User: The target is a formylmethanofuran dehydrogenase subunit E-like protein from Methanocorpusculaceae: MVDIPDFDSVAKAHGHICPGIALGYKMAVIAAEWAGSETHITVLSHTTRCPLDALRYTFDLKNHPERLVIENTNTGSYVLEKTDGSKLFIDELPDTKLTSSELHLLKGKEAANTATPEEKDRLTVIRQEMVRIMQETPNEKLFTVRAVDAKKV

The starting design is a 93-residue minibinder: PGPGEVEFTKEEFELLLILAMQIANPDDLDEEDEKLAAKYLNKFRKRGDNFVILKDDLDEFVAVMKMLGERQGEEDVFEEFLRLVRRVARKNN

Folding the sequences together gives this model.
């Protein structure tokens, strides 16, 4: 049985709070609710991006690496499969207007190790606001989701 | 700048930072490619108000950023990145 994840646990497993793991958390809740009593879920991911870590946590994929297949096309597209062959298709919808030149500059300064303490604080504030926006955005604006039942004889 | 060095003004370096992060991680959801760009951003050294990098390292950075631009669908931003680098390199000759 797959437990419905909580955000703090997902973020802790990822290593920090970021907009990507906030998005991934919402996806993982959808996936866990679909999985129900299933004991083994396999994941095909078309990305290695941050949201994937929410699925890694929720379905314990670090301890079961054979259940995660990555075919990286750099798209936010995922296929989950139950042992009976039932599938869940999740696709991230395009995100508009969350990033900015200010975000990119501050990330660059952090990466180059030239950010002041004030710039690091500002980056934190921007990312917290992005996380809040992801949390408040309805799922239907973030994902398309399609379930396909196992083929009947 | 010393032999084999390329020197960026603060303003040129800040534009470089914006373009590099936009190419590597345009939506802020992909930390892996950002880390690759960061590897090269860490090769810049502060010199007064300016920033200096070895030309060989800059050439490698350009090649990596081209690959990331193709991967991320940011080829137009890479062309801006390349124009900046070429302008700075010519200024240093």
């Amino acid at each position: 049985m797959v437990d419905i994840p909580d955000f703090d646990s997902v973020a802790k497993a990822h290593g920090h709070i970021c907009p990507g793991i906030a998005l991934g958390y919402k996806m993982a809740v959808i996936a866990a609710e679909w999985a129900g009593s299933e004991t083994h879920i396999t994941v095909l991911s078309h990305t290695t991006r941050c949201p994937l870590d929410a699925l890694r946590y929720t379905f314990d994929l670090k301890n079961h690496p054979e259940r995660l297949v990555i075919e990286n096309t750099n798209t936010g597209s995922y296929v989950l499969e139950k042992t009976d062959g039932s599938k869940l298709f999740i696709d991230e919808l395009p995100d508009t207007k969350l990033t900015s030149s200010e975000l990119h500059l501050l990330k660059g300064k952090e990466a180059a190790n030239t950010a002041t303490p004030e710039e690091k604080d500002r980056l934190t504030v921007i990312r917290q606001e992005m996380v809040r926006i992801m949390q408040e955005t309805p799922n239907e604006k973030l994902f398309t989701v399609r379930a396909v039942d196992a083929k009947k004889v | 700048p010393g032999p084999g060095e390329v020197e960026f003004t603060k303003e040129e370096f800040e534009l470089l930072l914006i373009l590099a992060m936009q190419i590597a991680n345009p939506d802020d959801l992909d930390e892996e490619d950002e880390k690759l760009a960061a590897k090269y951003l860490n090769k810049f050294r502060k010199r007064g108000d300016n920033f200096v990098i070895l030309k060989d390292d800059l050439d490698e950075f350009v090649a990596v950023m081209k690959m990331l631009g193709e991967r991320q669908g940011e080829e137009d931003v890479f062309e801006e990145f390349l124009r900046l680098v070429r302008r700075v390199a010519r200024k240093n000759n």

Where does it sit?

Reply: Binder helices 1 and 2 lie against the target's helical stretch from S101 to A112. The loop between them reaches target R49, C50 and R127, and helix 3 meets target N74. All structures and outcomes here are computed predictions, with no assay behind them. Each round builds on, and is compared with, the best design so far, called the reference.

User: Binder M21 rests on target H104, K107 and G108, Q22 touches target H104, and Q72 hydrogen-bonds to target N74. Would you expect M to E at position 21, with Q to S at positions 22 and 72, to destabilise the complex?

Reply: Yes, it is likely destabilised greatly, so the start remains the reference. The variant cannot be placed reliably, leaving no contacts to interpret. Burying a charge at position 21 may be costly, but the replacements cannot be separated.

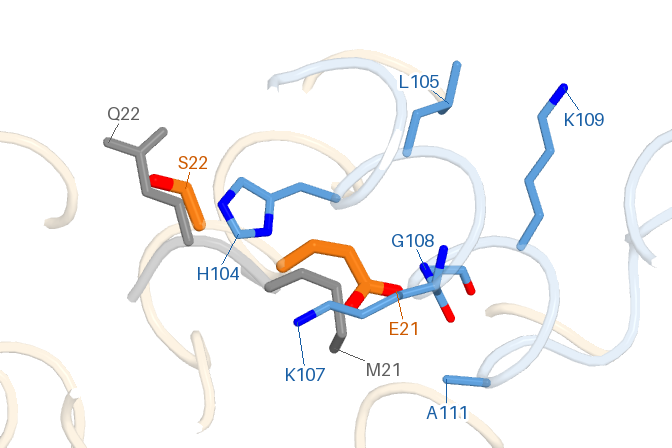
M to E at position 21 and Q to S at position 22, overlaid on the earlier pose near target H104 and K107, with old side chains gray, new ones orange and target residues blue. Throughout, dashed lines are the polar contacts of just the one model drawn; the text counts only contacts that most of the models share.

User: Binder L17 contacts target L105, G108 and K109, and E34 forms a salt bridge with target K107. With L to Y at position 17 and E to Q at position 34, is binding kept, gained or lost?

Reply: Much is likely lost, and the reference stays. Y17 lies against target G108, A111 and A112, while Q34 only grazes target K107. The missing charge pair, the bulkier ring or both could be responsible.

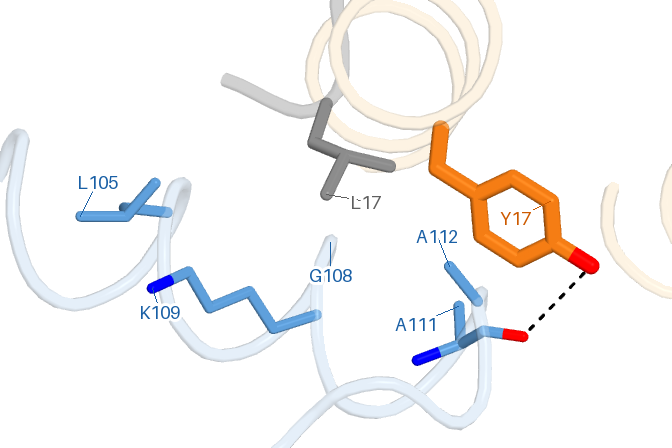
L to Y at position 17, near target G108, A111 and A112.

User: Binder E31 hydrogen-bonds to target H16 and touches C50, while R71 has a backbone hydrogen bond with target N74. E to D at position 31 and R to Y at position 71: good idea or bad?

Reply: Good idea: predicted affinity rises, and this becomes the reference. D31 bonds to both target H14 and H16, and Y71 adds hydrogen bonds to target N72 and N74. The shorter acid may fit the histidine pair better, though either replacement could supply the gain.

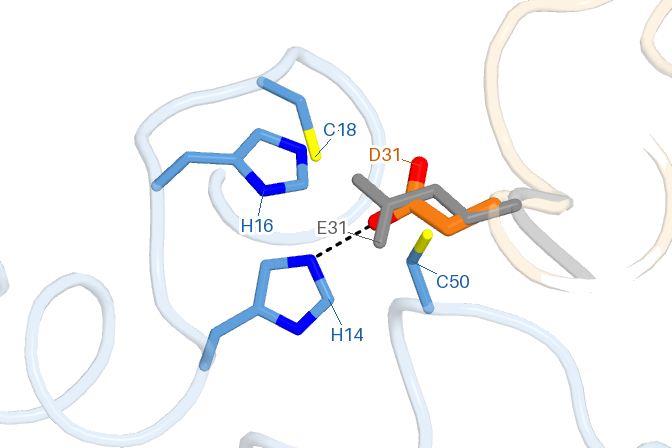
E to D at position 31, near target H14, H16 and C50.

User: Binder E34 pairs with target K107, and Y71 bonds to target N72 and N74. Evaluate E to D at position 34 with Y to E at position 71.

Reply: There is no discernible effect on predicted affinity, so neither is adopted. D34 keeps the salt bridge, while E71 hardly reaches target N74. The tyrosine's bonds may be dispensable, or offset by new loop hydrogen bonds to target R49 and H104.

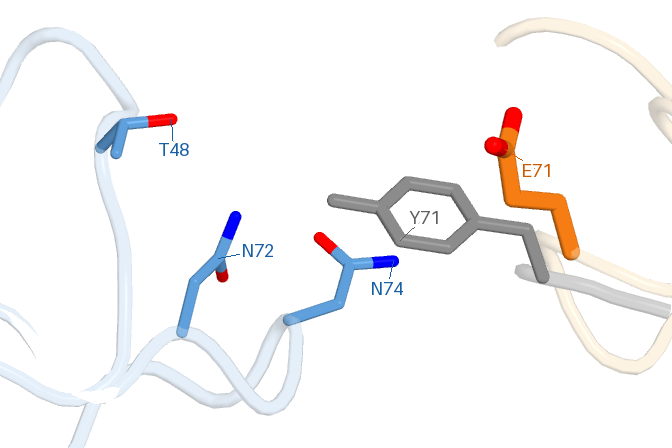
Y to E at position 71, near target N72 and N74.

User: Binder M21 lies on target H104, K107 and G108. Binder L29 touches target G20 and R49 and bonds backbone to backbone with C50. Do M to Y at position 21 and L to F at position 29 weaken or strengthen the grip?

Reply: They weaken the modelled grip, and the reference holds. F29 adds target P19, L23 and P51. Y21 reaches target A111, which binder A38 and L41 no longer touch, suggesting that the tyrosine crowds helix 2 away.

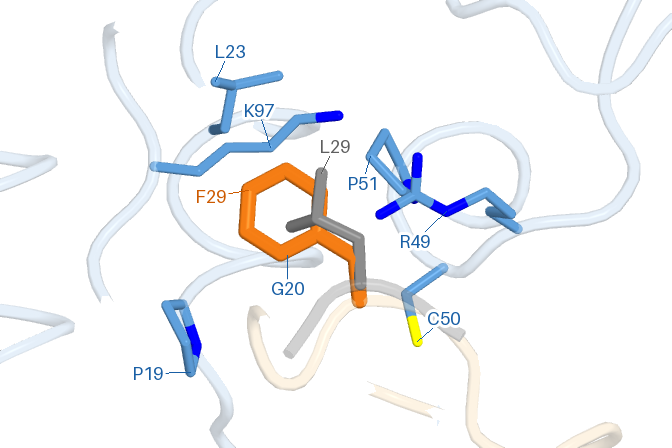
L to F at position 29, near target P19, L23 and P51.

User: Binder M21 has those same partners, and A38 touches target A111. Does M to H at position 21 with A to R at position 38 enhance affinity over the reference?

Reply: No, predicted affinity is sharply diminished, and both are dropped. H21 touches only target A111, R38 finds no lasting partner, and binder E14 loses target L105 and K109. Polar replacements, one much larger than before, probably disturb the close fit between helices.

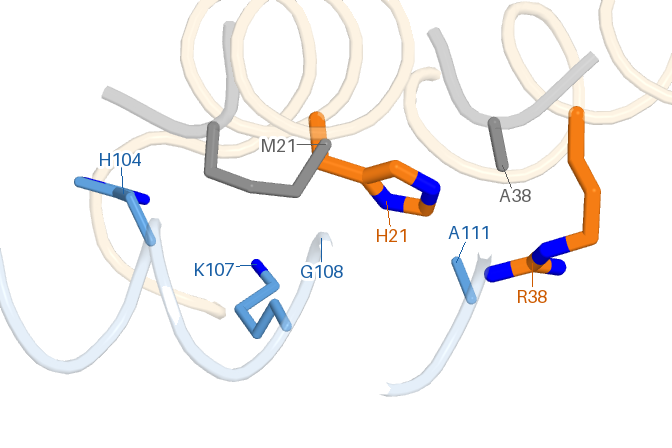
M to H at position 21 and A to R at position 38, near target K107 and A111.

User: Binder I18 touches target L105, and D30 leans on target R49. Would I to A at position 18 and D to Y at position 30 destabilise the complex?

Reply: Yes, it is likely destabilised, so neither carries forward. A18 touches target H104 and L105, and Y30 adds a hydrogen bond to target T48. However, binder L29 loses its packing against target R49, and Y71 loses one bond to target N74. Less nonpolar bulk, or removing an acid beside arginine, may outweigh the additions.

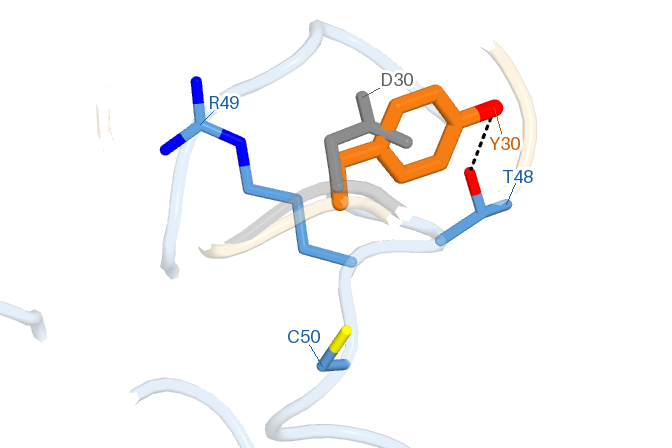
D to Y at position 30, near target T48 and R49.

User: Binder N25 skims target H104 and K107, L29 meets target G20, R49 and C50, and binder D33 has no stable contact. With N to D at position 25, L to F at position 29 and D to A at position 33, is binding kept, gained or lost?

Reply: Likely gained, and all three enter the reference. D25 forms a salt bridge and a backbone hydrogen bond with target K107. F29 keeps its backbone bond and nestles among target P19, G20, L23, R49, P51, K97 and M134, while A33 remains without a partner. Charge pairing and a better-filled, largely nonpolar pocket plausibly help, though neither is isolated. This also points to Y21 as the earlier problem.

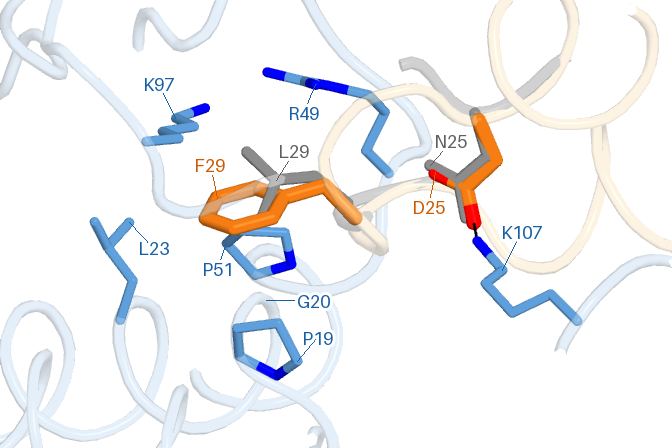
L to F at position 29 and N to D at position 25, near target P19, L23, P51 and K107.

User: Binder D30 rests on target R49, and A38 on target A111. D to G at position 30 and A to V at position 38: good idea or bad?

Reply: Bad idea: predicted binding drops steeply, and the reference stands. G30 only brushes target R49 and C50, V38 still touches target A111, and binder D31 loses its bond to target H14. Glycine may loosen the loop, and branched valine tends to suit helices less than alanine.

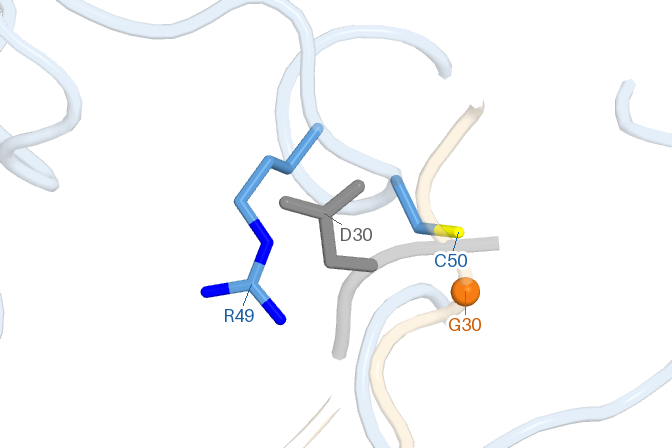
D to G at position 30, near target R49 and C50.

User: Binder M21 covers target H104, K107 and G108. Binder D28 touches target P19 and forms salt bridges with K107 and R127. Evaluate M to H at position 21 with D to F at position 28.

Reply: Computed affinity decreases, so both are discarded. H21 hydrogen-bonds to target H104, and F28 contacts target L98, L103, H104 and M130. Both of D28's salt bridges disappear, as does binder D25's, and the new packing probably cannot repay that.

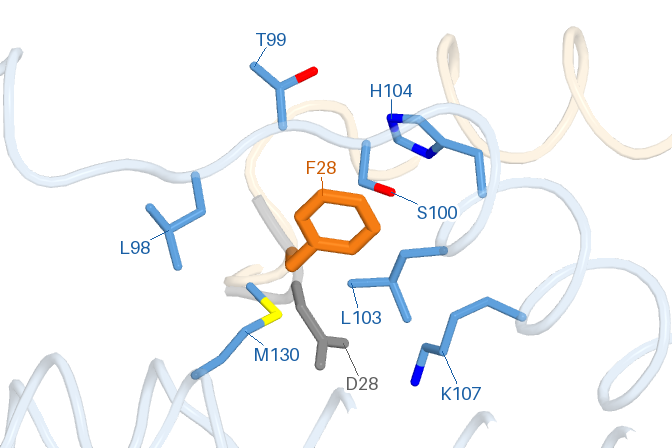
D to F at position 28, near target L98, L103 and M130.

User: Binder E14 touches target L105 and forms a salt bridge with K109, while binder L17 touches both and G108. Do E to W at position 14 and L to Y at position 17 weaken or strengthen the grip?

Reply: They are expected to weaken it greatly, and neither is kept. W14 retains the packing without the salt bridge. Y17 adds target A112 and a hydrogen bond to T114, but binder E34 loses its bridge to target K107. Both rounds with Y17 fare badly, suggesting the ring is too large.

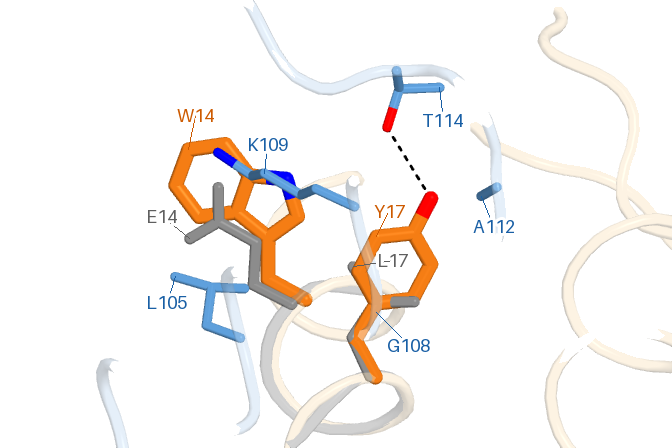
L to Y at position 17 and E to W at position 14, near target L105, K109 and T114.

User: Binder E14 pairs with target K109, Q22 touches target H104, and N42 grazes target A111 to N113. Do E to R at position 14, Q to R at position 22 and N to G at position 42 enhance affinity?

Reply: No, predicted affinity is comparable, and the reference is unchanged. R14 touches target L105 but puts a positive charge near K109. Binder R22 and G42 contact much what their predecessors do. The salt bridge at position 14 therefore seems dispensable.

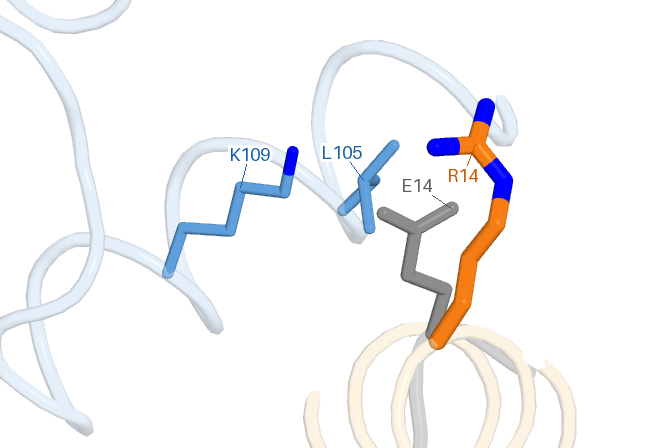
E to R at position 14, near target L105 and K109.

User: Binder E14 and E34 pair with target K109 and K107 respectively. Would E to D at position 14 and E to H at position 34 destabilise the complex?

Reply: Yes, likely by a wide margin, so the reference stays. The binder shifts, D14 keeps only target L105, and H34 scarcely meets target A111. Since position 14 tolerates charge reversal in the previous round, losing the acid at 34 is the likelier cause.

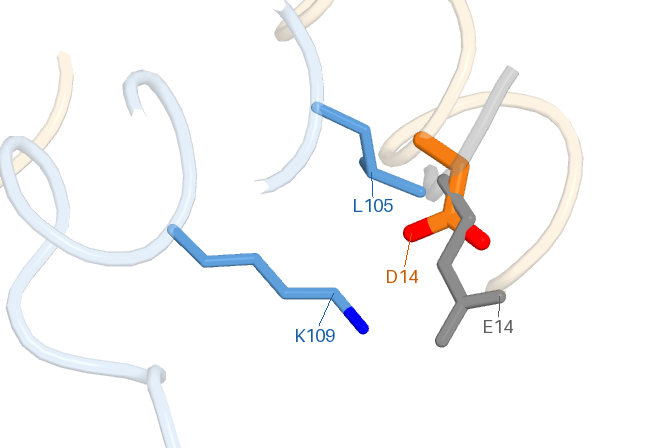
E to D at position 14, near target L105 and K109.

User: Binder P26 has a backbone hydrogen bond with target H104, and F29 fills the pocket around target P19 and L23. With P to Q at position 26 and F to D at position 29, is binding kept, gained or lost?

Reply: A great deal is likely lost, and both are rejected. Q26 merely skims target R49 and K107, D29 holds no lasting contact, and binder D28 loses target K107. A carboxylate probably cannot settle in that pocket, and removing proline may slacken the loop.

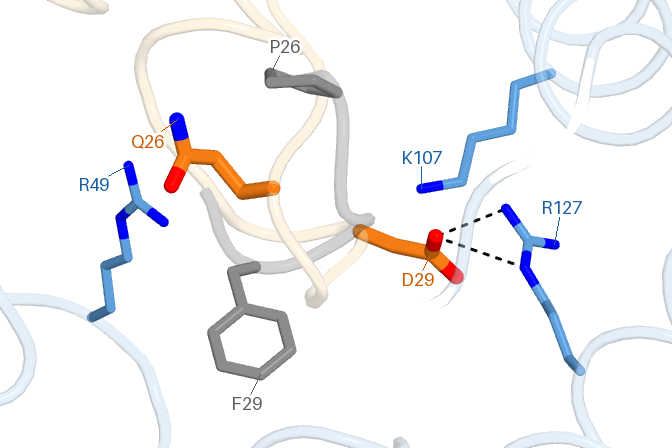
F to D at position 29 and P to Q at position 26, with the old binder overlaid on the new pose near target R49, K107 and R127.

User: Binder E32 has no regular partner, and Y71 bonds to target N72 and N74. E to Y at position 32 and Y to S at position 71: good idea or bad?

Reply: Bad idea: modelled binding drops, and neither is retained. Y32 hardly touches target T48, and S71 keeps only the backbone bond with target N74. The earlier E71 variant gives up more there without penalty, so these contacts do not fully explain the drop.

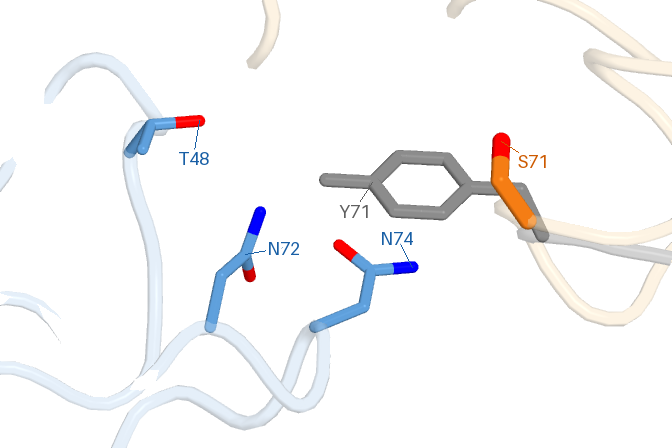
Y to S at position 71, near target T48, N72 and N74.

User: Which design is best overall?

Reply: The one from round eight, predicted to bind far better than the start: PGPGEVEFTKEEFELLLILAMQIADPDDFDDEAEKLAAKYLNKFRKRGDNFVILKDDLDEFVAVMKMLGEYQGEEDVFEEFLRLVRRVARKNN

Its interface is confidently modelled. It carries N to D at position 25, L to F at position 29, E to D at position 31, D to A at position 33 and R to Y at position 71.

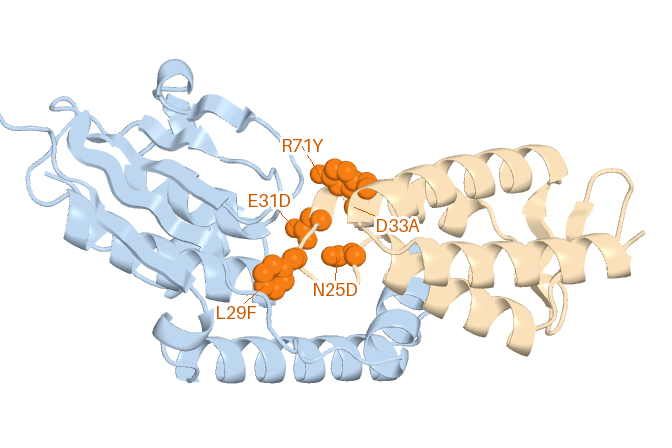
The final complex, with the target pale blue, the binder pale orange and side chains that differ from the start as orange spheres.

User: What does this target want from a binder?

Reply: Replacements come in groups here, so individual roles are inferred. The predictions favor acids at binder positions 25, 28 and 34 around target K107, with 28 also reaching target R127. They favor F at 29 in the pocket by target P19, L23 and P51, and a short acid at 31 facing target H14 and H16.

Along the target's helix from H104 to A112, they favor modest nonpolar side chains: binder L17, I18, M21 and A38. Binder P26 and D30 seem worth keeping in the loop, Y71 has mixed support, and positions 14, 22 and 42 tolerate some change.

They disfavor tyrosine at 17, rings or charge at 21, an acid at 29, and giving up the acids at 28 or 34, even in exchange for more packing.